A tyrosine on a helix, beside a loop of mixed hydrophobic and polar residues, is the landmark of this site on the 4Fe-4S cluster-binding subunit of a molybdopterin oxidoreductase. The binder is a nanobody, numbered sequentially rather than by an antibody scheme.

Target sequence: MIKKLTCISCPIGCELTVYVEGDDIKVEGNRCPRGFEYAKNEVTNPQRMLTISVKVENGVMDLVSARTDRPIPKKMLEEAISYIKGLKVQAPIKRGDIIVKDLLNTGANLIATRTVLKK

Starting nanobody: QVQLQESGGGLVQPGGSLRLSCAASGSISDYQAVGWYRQAPGKQREQVATISLFGGTRYADSVKGRFTISRDNAKNTVYLQMNSLKPEDTAVYYCNARPRVVTRDSGDSWGQGTQVTVSS

This is the structural model for those sequences.
Amino acid sequence: MIKKLTCISCPIGCELTVYVEGDDIKVEGNRCPRGFEYAKNEVTNPQRMLTISVKVENGVMDLVSARTDRPIPKKMLEEAISYIKGLKVQAPIKRGDIIVKDLLNTGANLIATRTVLKK
Amino acid sequence: QVQLQESGGGLVQPGGSLRLSCAASGSISDYQAVGWYRQAPGKQREQVATISLFGGTRYADSVKGRFTISRDNAKNTVYLQMNSLKPEDTAVYYCNARPRVVTRDSGDSWGQGTQVTVSS
């Protein structure tokens, strides 16, 4: 497998080419060790922010928008989405409230991005 | 909230093993995660091992490879198998259950703790 990335670890923005064959990872184009580590992490354990709506009971709206407060492993997204879709929260909810603490052991919290007042 | 009762602590020699049990008064499947924390004298409480609703585990670096968390949903019990114990593992061990959502009236549930002492 060949993957092309732009390194975000420093201002240079090296263009990286990552070769993956089984367990072997080769990186070309990095000018420093940080570019190698960035490429390795991006192909072995990609991280993504999760943005999603949570069901609200007794609110002026039926849903509240939420996001994780840090990226979580991409491999965890499907489980996290399934878990969150099964939740209900009671209004009122304030922007910034933690809805779920340490979501599925990722170290990330799910926080509300909007306020939803009680009916 | 679920009530949690730890057992299995005690005095053990370095290199020995202990198995901690945490009996819950209700379904541990209703919680996002269950697990173990510990607090040594003069230190802050630290996470030791947790297991999520979907079976994912997280261990403190200091215990990886030596401790194993498991749970039995039918018995509402969480276990911590502790092998190759070191004097540094001496602490009060607390069972913990993390709720599915944070609410005004609920936070984590905690047991009262069980003492583990690793000494010659």

That tyrosine, target Tyr83, meets all three CDR loops, while binder Arg58 and Arg98 form salt bridges with target Asp102. Every structure and verdict on binding here is computed from a modelled interface, not measured. Each candidate is built from and compared with the template, the best design so far.

## Candidate 1: Phe54 and Arg98

What happens when the binder takes F54N and R98T? The pair is predicted to diminish binding sharply. In the template, Phe54 rests against target Glu79, Tyr83 and Leu104, while Arg98 bonds to target Lys101, Asp102 and Asn105. The candidate has no reliable pose, and the two effects cannot be separated.

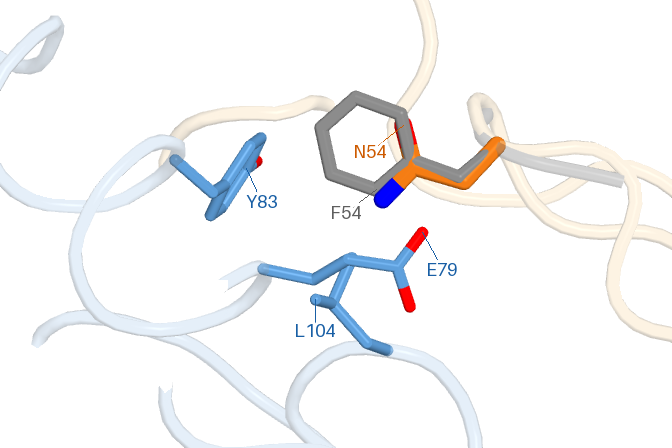
F54N overlaid on the template's pose, with the old side chain gray, the new one orange, and target Glu79, Tyr83 and Leu104 blue. Dashes in these pictures mark polar contacts in a single prediction; the text follows the consensus of the predictions, so the two can differ.

## Candidate 2: Arg58 and Arg98

How do R58I and R98E fare together? They rank far worse. Both arginines that pair with target Asp102 are gone, and the binder's placement becomes uncertain. Bringing a glutamate toward that aspartate may add repulsion to the loss.

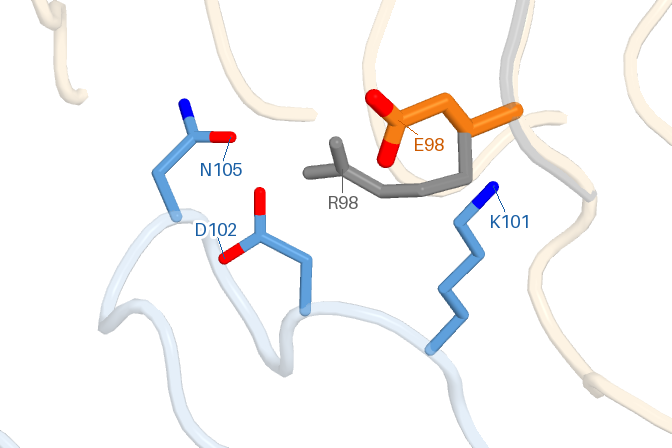
R98E overlaid on the template's pose, near target Lys101, Asp102 and Asn105.

## Candidate 3: Arg100

What does R100K do in CDR3? It is predicted to boost binding and enters the template. Like arginine, lysine lies against target Tyr83 and hydrogen-bonds to it through the binder's backbone, so the contacts do not explain the gain.

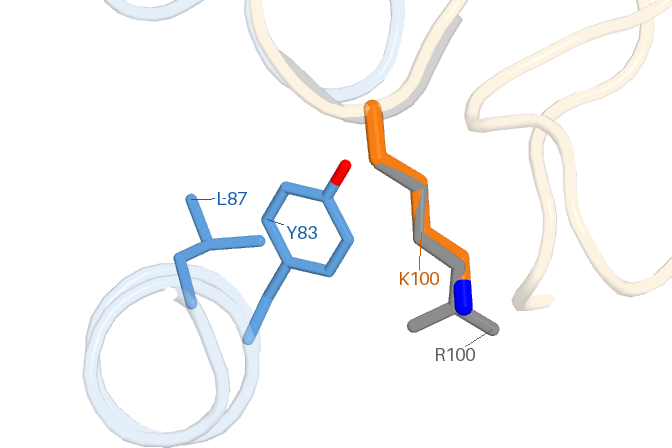
R100K beside target Tyr83 and Leu87.

## Candidate 4: Phe54 and Lys100

What follows from F54N with K100A? This candidate is expected to be a much weaker binder. Both original side chains touch target Tyr83, and smaller ones probably cover its ring less well, though no dependable pose confirms this.

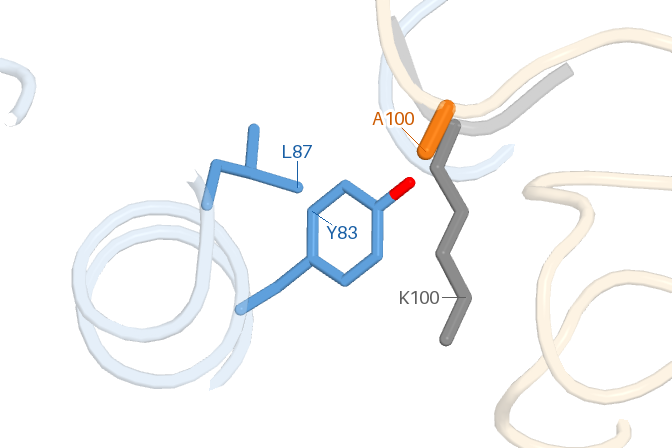
K100A with target Tyr83 and Leu87.

## Candidate 5: Gln32 and Val101

Where do Q32H and V101L leave the design? It ranks far worse. In CDR1, Gln32 touches target Tyr83 and hydrogen-bonds to the backbone of target Lys101 and Leu104. Binder Val101 sits against target Leu87 and Val89. Either bulkier replacement might fit poorly, but the new arrangement is unresolved.

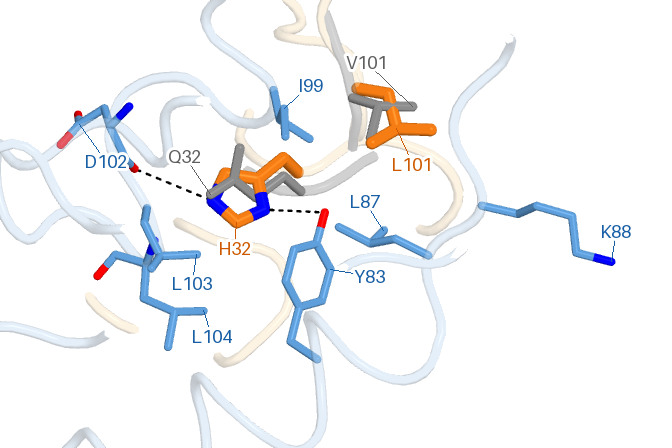
Q32H and V101L among target residues including Tyr83, Leu87 and Leu104.

## Candidate 6: Ile51 and Val101

How does the binder respond to I51N and V101I? The combination is expected to hurt. Ile101 keeps valine's contacts with target Leu87 and Val89. Position 51 still only grazes target Asn105, while binder Thr50 and Ser52 gain contacts with that residue. These contacts leave the decline unexplained.

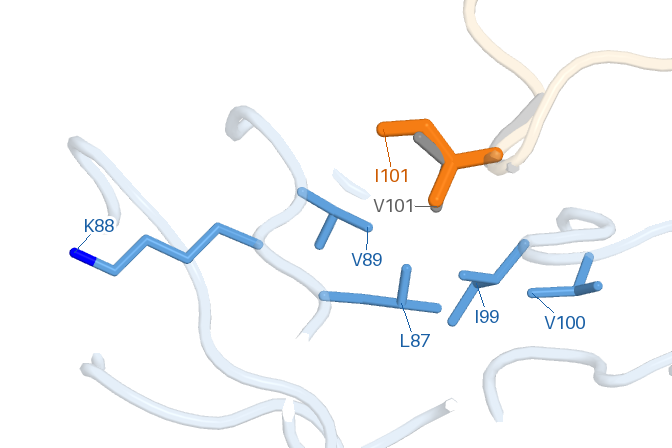
V101I near target Leu87, Val89 and Ile99.

## Candidate 7: Val101

What is the effect of V101G alone? It is predicted to be very harmful. Glycine offers no side chain to target Leu87 and Val89, and no trustworthy pose emerges. Lost hydrophobic contact and a looser CDR3 are both plausible causes.

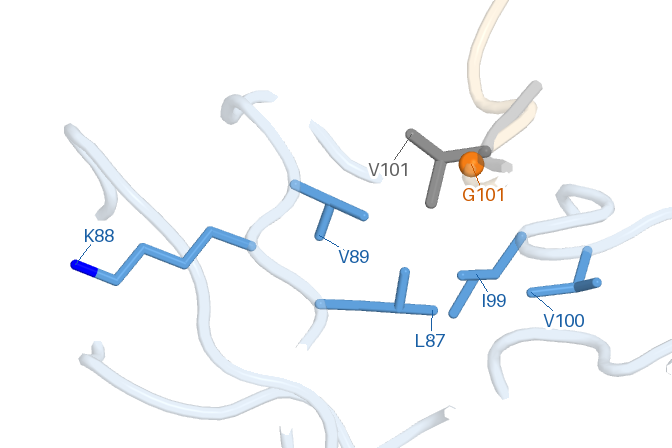
V101G beside target Leu87, Val89 and Ile99.

## Candidate 8: Leu53 and Arg58

What comes of L53I and R58F in CDR2? They are predicted to be harmless, ranking about level, and the template stays as it is. Ile53 still touches target Tyr83. Phe58 gives up the salt bridge to target Asp102 and the hydrogen bond to target Asn105, yet still leans on that asparagine, as binder Thr50 now does too. The broad ring may compensate for the lost bonds.

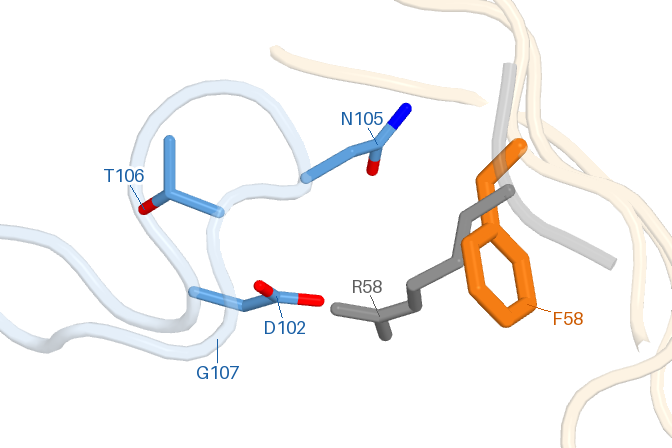
R58F with target Asp102, Asn105, Thr106 and Gly107.

## Candidate 9: Thr50 and Asp108

How do T50L and D108E compare with the template? They rank far worse. Thr50 hydrogen-bonds to target Asn105, and Asp108 forms a salt bridge with target Lys101. Leucine lacks the hydroxyl and glutamate holds its charge farther out, but without a credible pose either could be responsible.

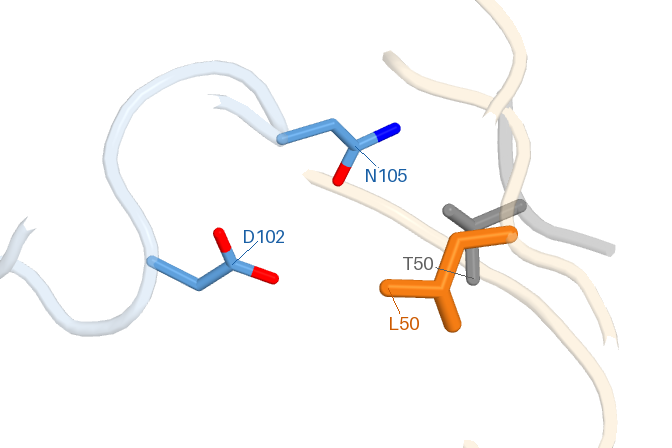
T50L near target Asp102 and Asn105.

## Candidate 10: Arg98

What does R98H do by itself? It is expected to hurt badly, and the binder cannot be placed with confidence. Histidine is shorter and mostly neutral, so it probably cannot reproduce arginine's salt bridge to target Asp102 or its hydrogen bonds along that loop.

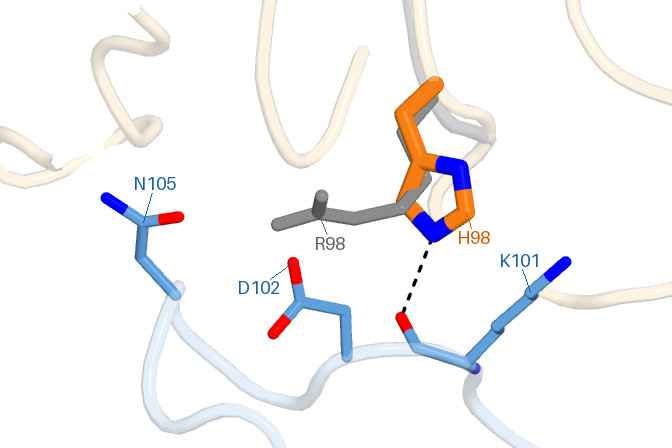
R98H with target Lys101, Asp102 and Asn105.

## Candidate 11: Ser52 and Leu53

How do the neighbouring substitutions S52T and L53Y fare? Together they are predicted to be helpful, and both join the template. Thr52 keeps serine's contact with target Leu104 and also reaches target Asn105, while Tyr53 takes over against target Tyr83. The added methyl or the aromatic ring may improve the fit, although binder Gly56 loses its backbone hydrogen bond to target Asn105.

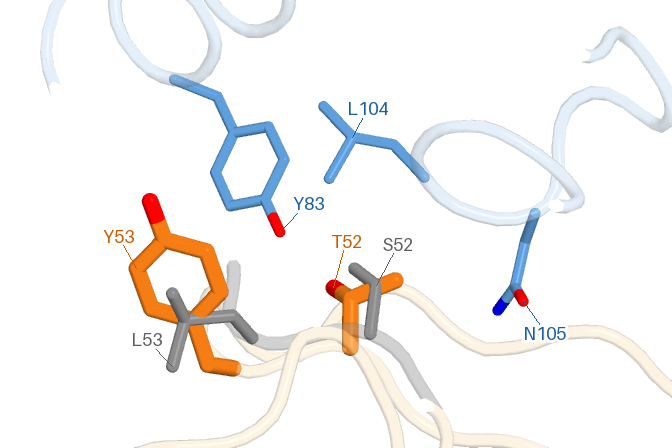
S52T and L53Y beside target Tyr83, Leu104 and Asn105.

## Candidate 12: Arg58

What happens with R58S? It is predicted to diminish binding greatly. Serine still touches target Asn105 but loses the hydrogen bond to its backbone and the salt bridge to target Asp102. Phenylalanine also loses these in candidate 8 without an overall penalty, which suggests that side-chain surface matters here.

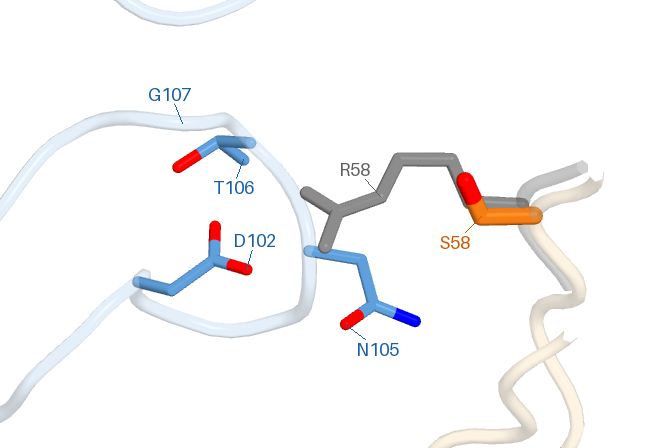
R58S near target Asp102 and Asn105.

## Candidate 13: Arg98

Where does R98L rank? It ranks worse than the template. Leucine retains contact with target Lys101, but its hydrocarbon side chain cannot make arginine's hydrogen bonds or the salt bridge to target Asp102, which likely accounts for the drop.

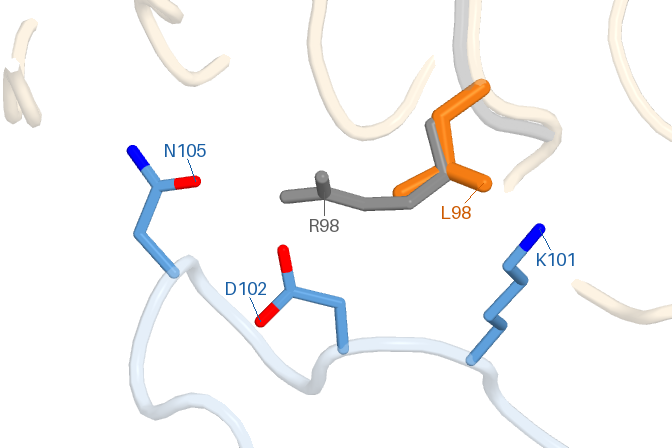
R98L beside target Lys101, Asp102 and Asn105.

## Candidate 14: Thr52 and Val102

What results from T52S with V102I? A much weaker binder is expected. Ser52 no longer reaches target Asn105. Ile102 keeps valine's contact with target Ile98 and backbone pairing with target Ile99, and now touches target Lys101 too. However, binder Lys100 loses its backbone hydrogen bond to target Tyr83, perhaps because CDR3 shifts. Neither substitution is tested alone.

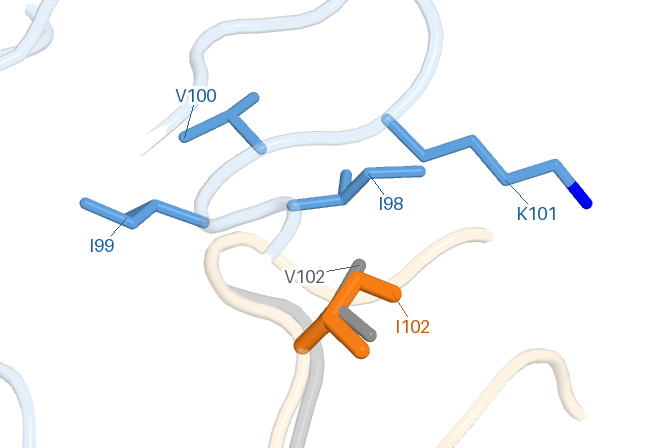
V102I along target Ile98, Ile99, Val100 and Lys101.

## Candidate 15: Lys100

How does K100I affect the design? It is predicted to be very harmful, leaving no convincing pose. Lysine and arginine can each lay a long, flexible, charged chain along target Tyr83, which the short, branched isoleucine probably cannot mimic.

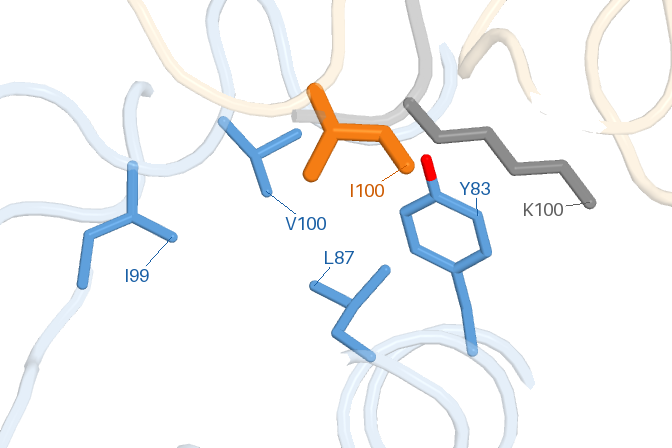
K100I near target Tyr83, Leu87, Ile99 and Val100.

## Candidate 16: Gln32 and Thr50

What do Q32R and T50K bring? The candidate ranks far worse. Gln32 bonds to the target's backbone, and Thr50 sits against target Asn105. Long, positive replacements may crowd these close contacts, but the modelled complex is too uncertain to tell.

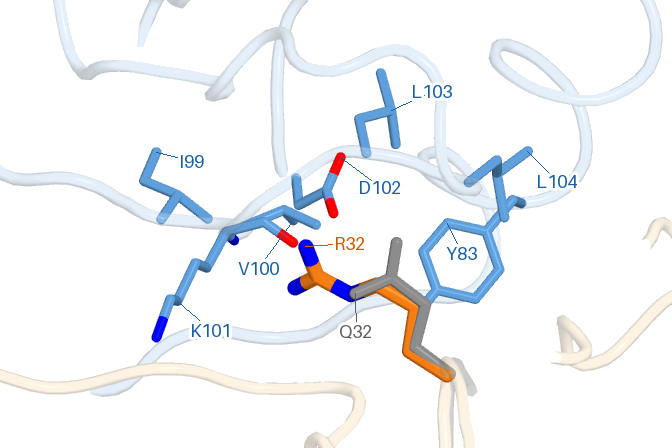
Q32R overlaid on the template's pose, near target Tyr83, Lys101 and Leu104.

## Candidate 17: Ile51 and Arg58

How does I51L combine with R58I? The pair is expected to hurt considerably. Ile58 touches target Asn105 but lacks arginine's hydrogen bond and salt bridge. Position 51 loses its faint contact, and binder Thr52 parts from target Leu104 and Asn105, suggesting a wider disturbance of CDR2.

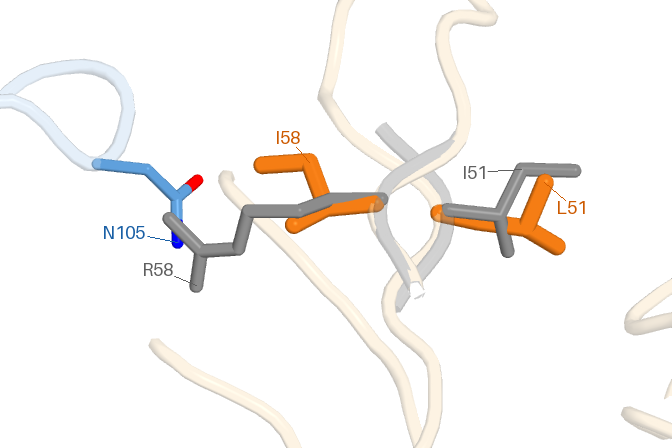
R58I and I51L near target Asn105, with the template overlaid on the new pose.

## Candidate 18: Arg98

What does R98A do? It is predicted to diminish binding steeply. Alanine keeps none of arginine's hold on the target loop. Binder Phe54 also loses target Glu79, and binder Asp108 loses its salt bridge to target Lys101, so Arg98 may help position the surrounding interface.

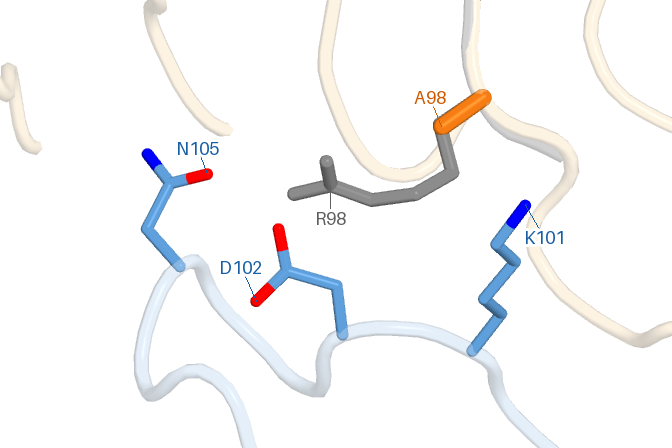
R98A with target Lys101, Asp102 and Asn105.

## Candidate 19: Tyr53 and Gly56

What comes of Y53I with G56R? The candidate ranks better, and both substitutions are kept. Where glycine only brushes target Asn105, Arg56 makes a backbone hydrogen bond to it, lies against target Met76 and forms a salt bridge with target Glu79. Ile53 has less contact with target Tyr83 than tyrosine does. The new reach onto the helix may explain the gain, though neither change is isolated.

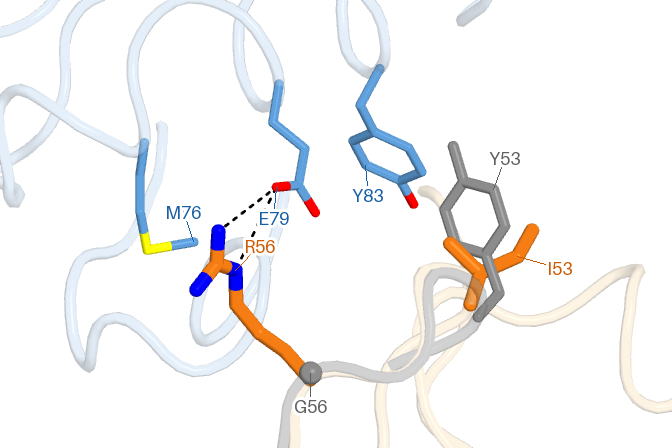
G56R and Y53I beside target Met76, Glu79 and Tyr83.

## What this target wants

Candidate 19 is the best design overall. It carries S52T, L53I, G56R and R100K, and ranks far better than the start, with a confidently predicted interface.

Final nanobody: QVQLQESGGGLVQPGGSLRLSCAASGSISDYQAVGWYRQAPGKQREQVATITIFGRTRYADSVKGRFTISRDNAKNTVYLQMNSLKPEDTAVYYCNARPKVVTRDSGDSWGQGTQVTVSS

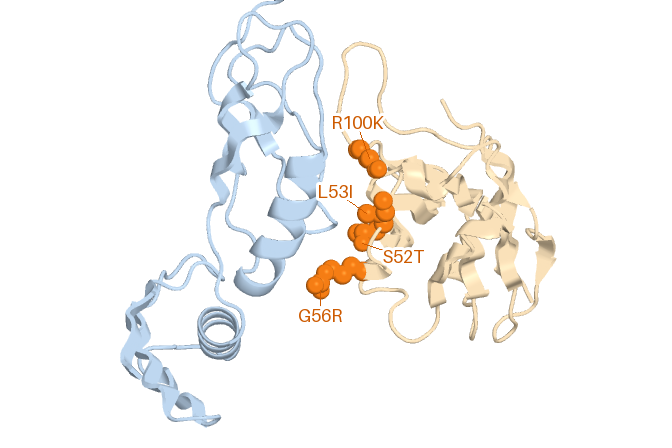
The final complex, with the target pale blue, the binder pale orange and side chains that differ from the start as orange spheres.

The predictions favor arginine at binder position 98, bonding to target Lys101, Asp102 and Asn105; histidine, leucine and alanine each fall short. At position 58 they favor arginine, with phenylalanine a possible alternative. In CDR3 they prefer Lys100 along target Tyr83 and a compact, hydrophobic Val101 against target Leu87 and Val89.

On the weaker evidence of paired substitutions, they favor binder Thr50 and Thr52 beside target Asn105, an aromatic Phe54 against the helix, and Arg56 reaching target Glu79. They also support keeping binder Gln32 and Val102 for their bonds to the target's backbone, and Asp108 opposite target Lys101. The clearest changes to avoid in the binder are replacing Arg98, shrinking position 58 to serine, stripping the side chain from Val101 and putting a branched isoleucine at position 100.